# Binder edits against Sulredoxin

The target is Sulredoxin from Methanomethylovorans.

Target sequence: MPEPSWVFALNAEELKENTLKLVQINDKPVLLIRKEGQIYALSNKCKHMGCPLSAGSLEDHTLRCSCHGWRYDIKTGEYLGSRDISLKAYESKIENGKVFVYI

Starting minibinder sequence: SPRLREAVRRLREAERELIREVREKVRREGSFSRNDVSQFNLRLFRRYLRLIRETGVNTPEFKRAYYRLSAEFLRFLEAVERRMQ

Here is the predicted structure of the unmutated complex.
Amino acid sequence: MPEPSWVFALNAEELKENTLKLVQINDKPVLLIRKEGQIYALSNKCKHMGCPLSAGSLEDHTLRCSCHGWRYDIKTGEYLGSRDISLKAYESKIENGKVFVYI
Amino acid sequence: SPRLREAVRRLREAERELIREVREKVRREGSFSRNDVSQFNLRLFRRYLRLIRETGVNTPEFKRAYYRLSAEFLRFLEAVERRMQ
Repeated sequence: MPEPSWVFALNAEELKENTLKLVQINDKPVLLIRKEGQIYALSNKCKHMGCPLSAGSLEDHTLRCSCHGWRYDIKTGEYLGSRDISLKAYESKIENGKVFVYI
Repeated sequence: SPRLREAVRRLREAERELIREVREKVRREGSFSRNDVSQFNLRLFRRYLRLIRETGVNTPEFKRAYYRLSAEFLRFLEAVERRMQ
């Protein structure tokens, strides 16, 4: 199994404030979110029934799934109804105007 | 199929029980938050998963019945949340 590494995702200017953007990194769908200047990177698959979270909406720091309204904290990936359920959260950073994800 | 009809009946019973619990919670506590919506959503999902195990019914038809019931339940939960805002 390859070890994780910092992988280029997109240019920072392509990820607008208060938006969700789906990118493919190493053939994995990763949801990128920009909120208050910070970048959050999450798995794109809702833990409920597998709906794509990229079709959802951002409510402040909460990501809401479009299918049945499951809500996740974007910083931790945790489901609001139970800390025991969470999306995979990846480290991310901006360097020289580029967004990288540790995956 | 009789097994599917039984599974759906039990799922509807579970939803009715959860609705009663929501109303009781509101009466007792006077509040219902987004966290409560998410907690009760999870409880219905867990009842659905338990029914799959207990009845052996894991079919697209049962999944569709759950999807419809869950959507109705979510609308109920969000209406409660709005009233308590």

All structures and binding outcomes here are computed predictions rather than measurements.

## Trial 1

How does the starting design respond to V37R, S38A and F45Y, all in its helix 2?

Result: Predicted affinity decreases sharply, so the start remains the working design. Before the edits, binder Phe45 lies against target His48, Met49 and Trp70, and binder Val37 grazes target Arg71. Binder Ser38 touches target Tyr79 and Leu80, with a backbone hydrogen bond to the former. The variant cannot be placed reliably, and no single edit can be blamed.

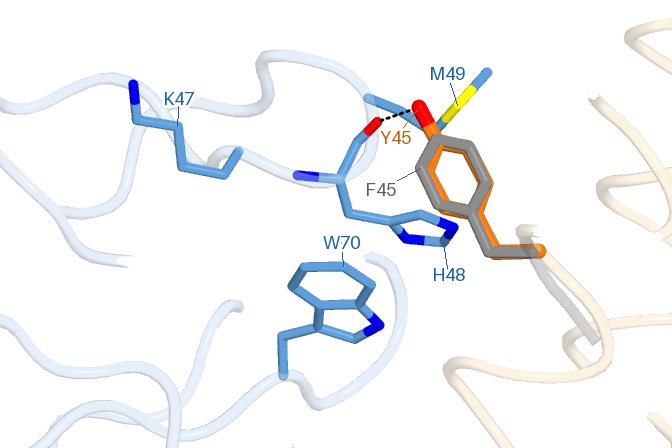
F45Y, with the old side chain in gray, the new in orange, and target Lys47, His48, Met49 and Trp70 in blue. Dashes in these pictures mark polar contacts in a single prediction; the text goes by what most predictions agree on, which may be fewer bonds.

## Trial 2

What follows from R34Y and Q39L in helix 2, with L74E in helix 3?

Result: Predicted affinity decreases. Binder Tyr34 still touches target Arg71 but lacks the arginine's salt bridge to target Glu59, and binder Leu39 loosens the contact with target Gly81. Binder Glu74 gains a salt bridge to target Arg64, while binder Asn41 loses its hydrogen bond to the backbone of target His68. The new charge pair apparently cannot offset the other changes.

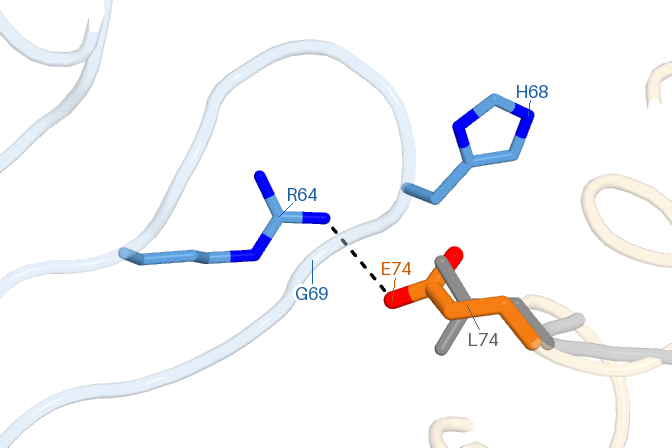
L74E beside target Arg64, His68 and Gly69.

## Trial 3

What if N41Y in helix 2 accompanies S70L in helix 3?

Result: There is a large decrease in predicted affinity. Binder Tyr41 keeps the hydrogen bond to target His68 and adds packing against it and Trp70. Binder Leu70 also rests on that histidine, which serine only brushed. However, binder Lys63, Tyr67 and Leu74 each lose an interaction, suggesting that the added bulk displaces helix 3.

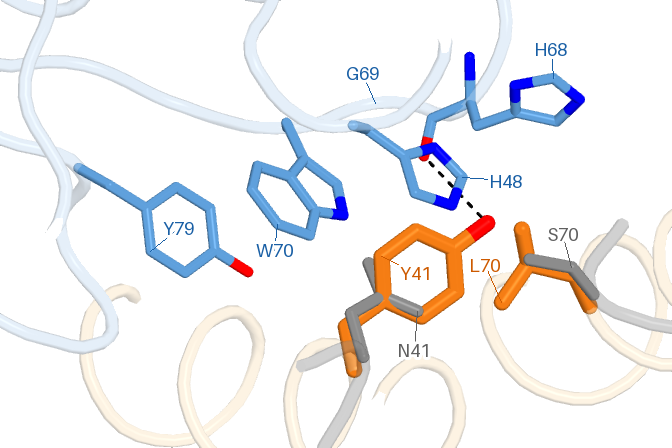
N41Y and S70L near target His48, His68 and Trp70.

## Trial 4

How do N35R and S38D in helix 2 combine with Y67M in helix 3?

Result: Predicted affinity is essentially unchanged, and the edits are not kept. Binder Asp38 gains a salt bridge to target Arg71 but stops packing against target Tyr79, though the backbone bond survives. Binder Arg35 only skims the target, and binder Met67 preserves tyrosine's contacts with target Met49 and His68. Binder Asn41 loses its hydrogen bond. Gains and losses may cancel.

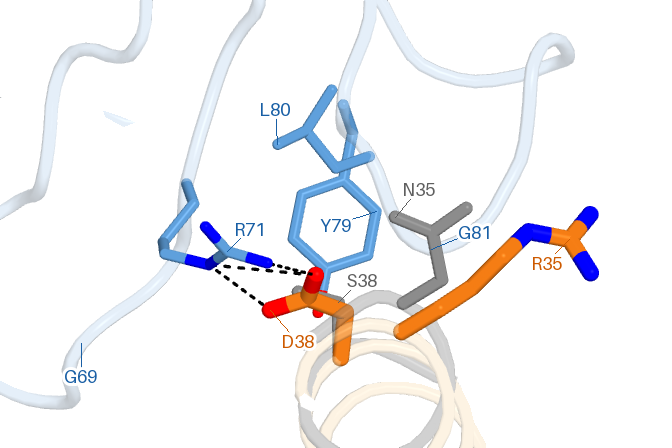
S38D and N35R near target Arg71, Tyr79 and Leu80.

## Trial 5

What happens when F45T and Y67T replace two aromatic rings with threonine?

Result: Predicted affinity decreases steeply. In the working design, both rings touch target Met49, with binder Phe45 also meeting target His48 and Trp70, and binder Tyr67 meeting target His68. Short, polar threonines probably cannot cover this surface, but the variant gives no dependable bound structure to check.

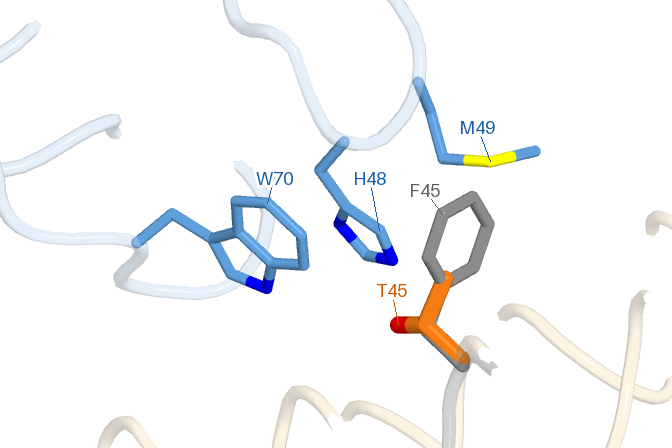
F45T laid onto the working design's pose, beside target His48, Met49 and Trp70.

## Trial 6

What is the effect of R34N and L42F in helix 2, plus K63D in helix 3?

Result: The edits greatly decrease predicted affinity. Binder Asn34 trades the salt bridge to target Glu59 for hydrogen bonds to target Thr62 and Arg71. Binder Phe42 keeps leucine's contacts with target Trp70, Tyr79 and Ile85 and adds Ser82, but binder Ser38 stops packing against target Tyr79. Binder Asp63 loses lysine's contact with target Met49. Crowding and lost contacts could both contribute.

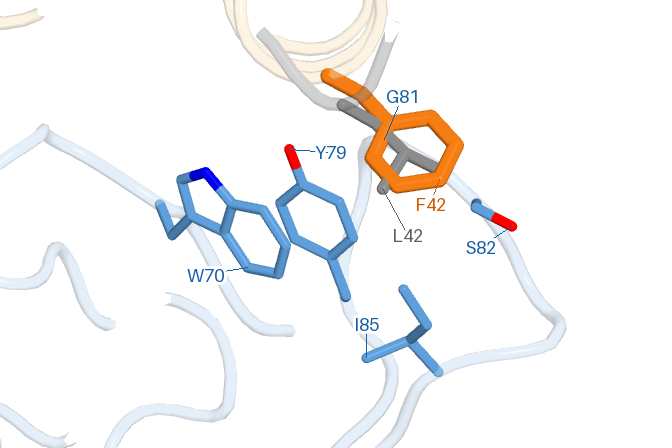
L42F among target Trp70, Tyr79, Ser82 and Ile85.

## Trial 7

How does the binder fare with Y66T, Y67L and L74H, all in helix 3?

Result: Predicted affinity decreases markedly. Binder Thr66 still touches target Met49 but gives up tyrosine's hydrogen bond and packing with target His48. Binder Leu67 retains the old contacts. Binder His74 adds hydrogen bonds to target Arg64 and the backbone of His68, while binder Asn41 loses its own bond to that backbone. These mixed changes do not explain so large a decrease.

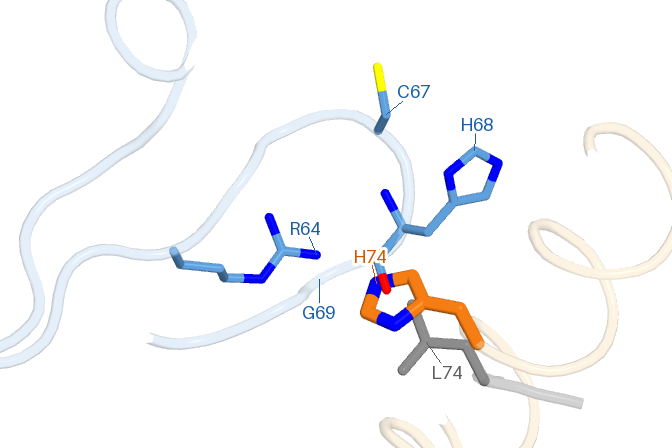
L74H beside target Arg64, Cys67, His68 and Gly69.

## Trial 8

What do S38D and Y67M do in the company of S70D?

Result: A large decrease in predicted affinity follows. Binder Asp38 again pairs with target Arg71, and binder Asp70 sits more closely against target His68 than serine did. Binder Met67 lacks the backbone bond to that histidine, and binder Arg34 loses its salt bridge. Comparison with trial 4 suggests that aspartate suits position 70 poorly, although N35R is also absent here.

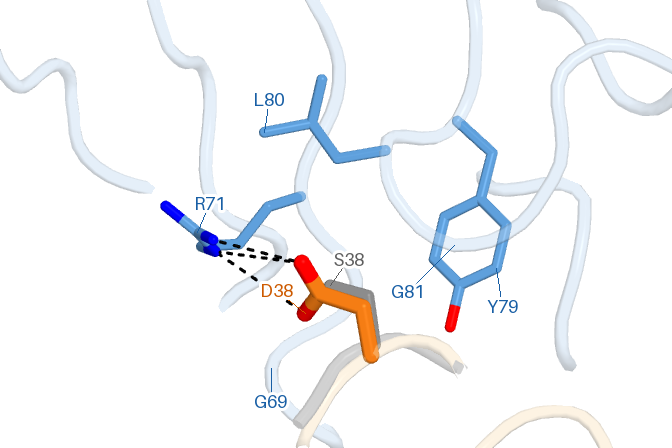
S38D near target Arg71, Tyr79 and Leu80.

## Trial 9

What does S38F do alone?

Result: It sharply decreases predicted affinity, leaving no reliable binding arrangement. Binder Ser38 sits close enough to target Tyr79 for a backbone hydrogen bond and also touches target Leu80. A phenyl ring probably does not fit where the chains approach so closely.

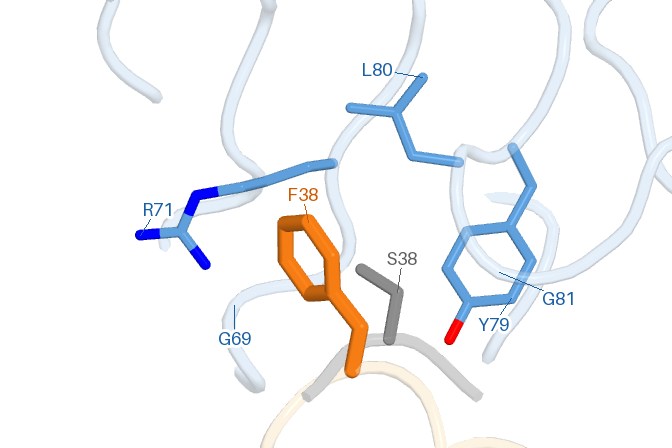
S38F beside target Arg71, Tyr79 and Leu80.

## Trial 10

What comes of R46H in helix 2, with S70N and E78W in helix 3?

Result: Predicted affinity decreases greatly, and the binder's placement becomes uncertain. Binder Arg46 and Ser70 make only glancing contacts in the working design, whereas binder Glu78 forms salt bridges with target Arg64 and Arg71. Losing that charge is a plausible cause, though this trial does not isolate it.

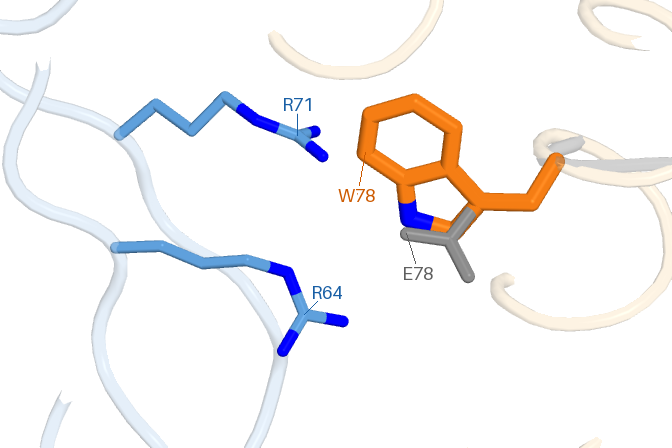
E78W laid onto the working design's pose, beside target Arg64 and Arg71.

## Trial 11

How does E78Y perform as a single edit?

Result: Predicted affinity decreases steeply. Neutral binder Tyr78 only brushes target Arg64, Gly69 and Arg71, and glutamate's salt bridges are gone. Binder Tyr67 also loses its backbone bond to target His68. Binder Glu81 picks up target Arg71 without rescuing the design, which suggests that the negative charge is needed at position 78 itself.

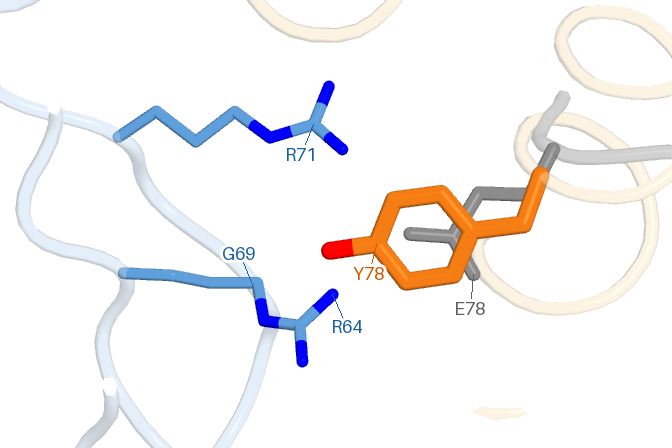
E78Y near target Arg64, Gly69 and Arg71.

## Trial 12

What if S38L gives helix 2 a branched, nonpolar side chain?

Result: The decrease in predicted affinity is large. No trustworthy complex emerges to replace the close fit of binder Ser38 against target Tyr79 and Leu80. Since leucine behaves like phenylalanine, bulk seems a likelier problem than aromatic character.

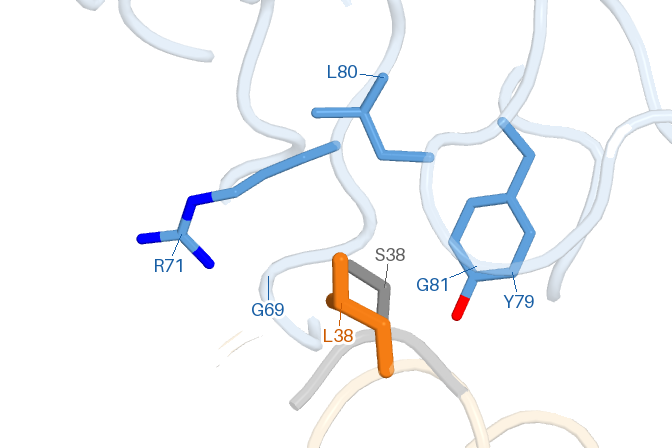
S38L beside target Tyr79, Leu80 and Gly81.

## Trial 13

What happens with A71S and E78K in helix 3?

Result: Predicted affinity decreases sharply, with no well-defined bound position. Binder Ala71 scarcely reaches target His68, so the charge reversal is the likelier cause. Binder Lys78 would put a positive charge beside target Arg64 and Arg71, turning attraction into repulsion.

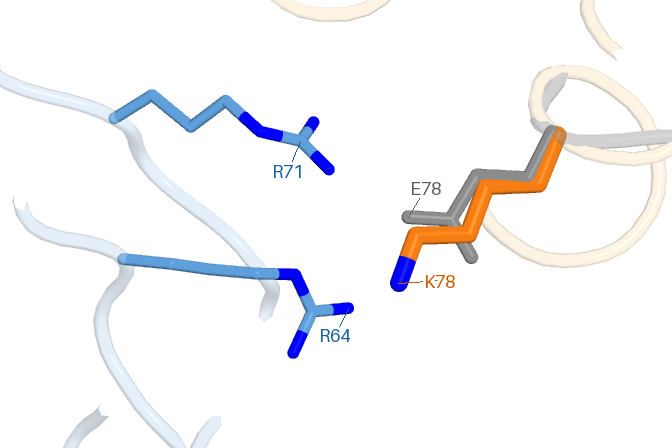
E78K laid onto the working design's pose, beside target Arg64 and Arg71.

## Trial 14

How does the pair S38Y and S70D fare?

Result: Together they greatly decrease predicted affinity, and the new contacts cannot be read with confidence. Both edits enlarge a binder serine, one beside target Tyr79 and the other near target His68. Crowding would fit the earlier trials, but either edit could be responsible.

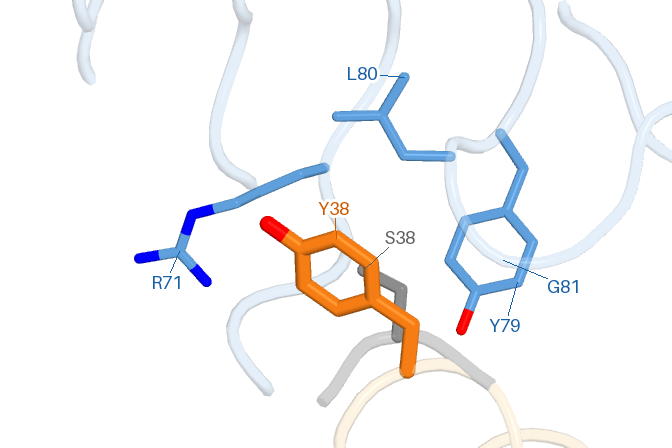
S38Y near target Arg71, Tyr79 and Leu80.

## Trial 15

What does F45P do by itself?

Result: Predicted affinity decreases markedly, and the variant finds no convincing placement. Proline removes the binder ring that covers target His48, Met49 and Trp70. It also lacks the backbone NH used in helical hydrogen bonding, so lost packing and a distorted helix 2 may both matter.

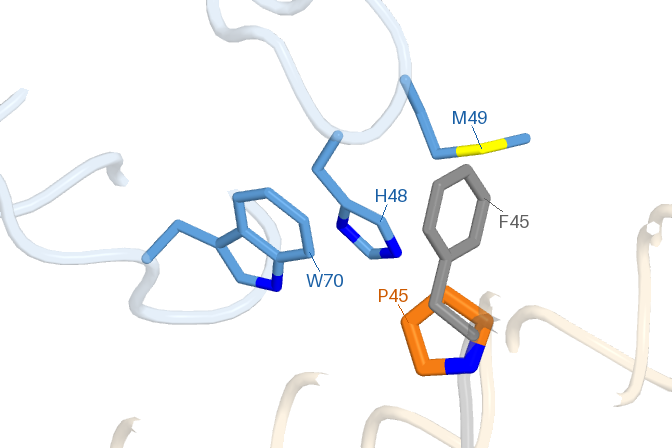
F45P laid onto the working design's pose, beside target His48, Met49 and Trp70.

## Trial 16

What is the effect of N35R and Y67M as a pair?

Result: Predicted affinity increases, and both edits enter the working design. Where asparagine only grazed the target, binder Arg35 lies against target Leu80 and hydrogen bonds to its backbone. Flexible, nonpolar binder Met67 keeps tyrosine's packing with target Met49 and His68, along with the backbone bond. The new arginine contacts may explain the gain, but neither edit is tested alone. Trial 4 differs only by S38D, so that edit appears to cancel the benefit despite its salt bridge.

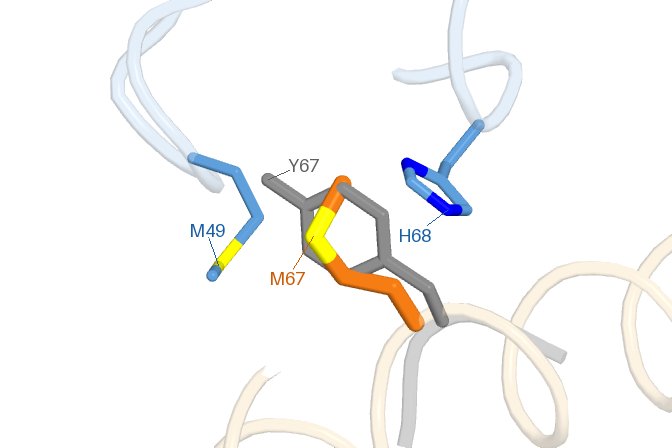
Y67M beside target Met49 and His68.

## Trial 17

How does this working design respond to R34L and L44F in helix 2, with Y66S in helix 3?

Result: There is an increase in predicted affinity, and all three edits are carried forward. Binder Leu34 loses the salt bridge to target Glu59 but still rests against target Arg71, now without a like charge, which may relieve repulsion. Binder residue 44 has no lasting target contact before or after. Binder Ser66 gives up target His48 and only skims Met49, while binder Tyr48 gains packing with target Met49 and binder Asn41 with target Trp70. The credit cannot be assigned to one edit.

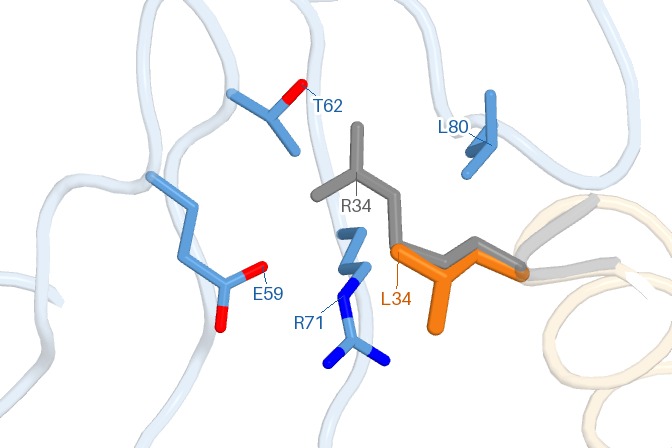
R34L near target Glu59, Thr62 and Arg71.

## Trial 18

What follows when L74N puts a polar side chain in helix 3?

Result: The edit increases predicted affinity and is kept. Binder Leu74 touches target His68 and Gly69, whereas Asn74 touches only the histidine. Binder Asn41 also loses its hydrogen bond to target His68 and its packing with Trp70. The contacts do not account for the gain.

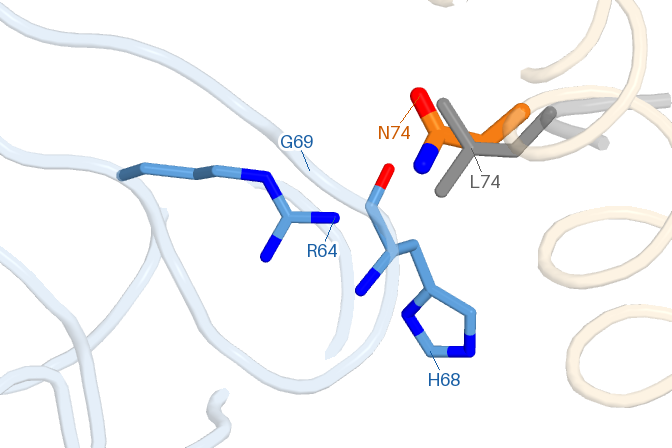
L74N beside target Arg64, His68 and Gly69.

## What the predictions favor

The best design carries R34L, N35R, L44F, Y66S, Y67M and L74N. Its predicted affinity is far higher than that of the start, and its interface is modelled with confidence.

Final sequence: SPRLREAVRRLREAERELIREVREKVRREGSFSLRDVSQFNLRFFRRYLRLIRETGVNTPEFKRASMRLSAEFNRFLEAVERRMQ

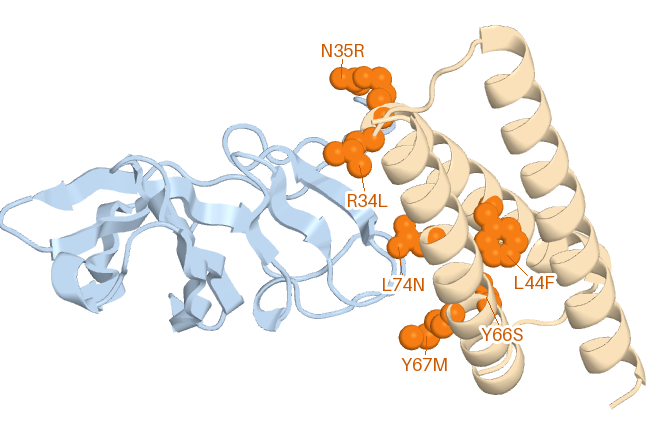
The final complex, with the target in pale blue, the binder in pale orange, and side chains that differ from the start as orange spheres.

On binder helix 2, the predictions favor nonpolar packing: Phe45 against target His48, Met49 and Trp70, and Leu42 against target Trp70, Tyr79 and Ile85. They favor a small serine at binder position 38, close to target Tyr79. Binder Leu34 beside target Arg71 and binder Arg35 at the backbone of target Leu80 also appear suitable, though each is supported only in combination with other edits.

On binder helix 3, they favor negatively charged Glu78 pairing with target Arg64 and Arg71. Binder Met67 covers target Met49 and His68, with binder Lys63 and helix 2's Tyr48 also meeting that methionine. Small, polar Ser70 and Asn74 of the binder sit against the histidine, and a ring at binder position 66 is dispensable.

The predictions argue against bulk or aspartate at binder position 38, removing the charge at 78, and replacing Phe45. Every variant that enlarges binder Ser70 also fares much worse, although always alongside other edits. Extra salt bridges or hydrogen bonds alone do not ensure higher predicted affinity, so preserving the close fit around target His68 and Tyr79 appears to be the better guide.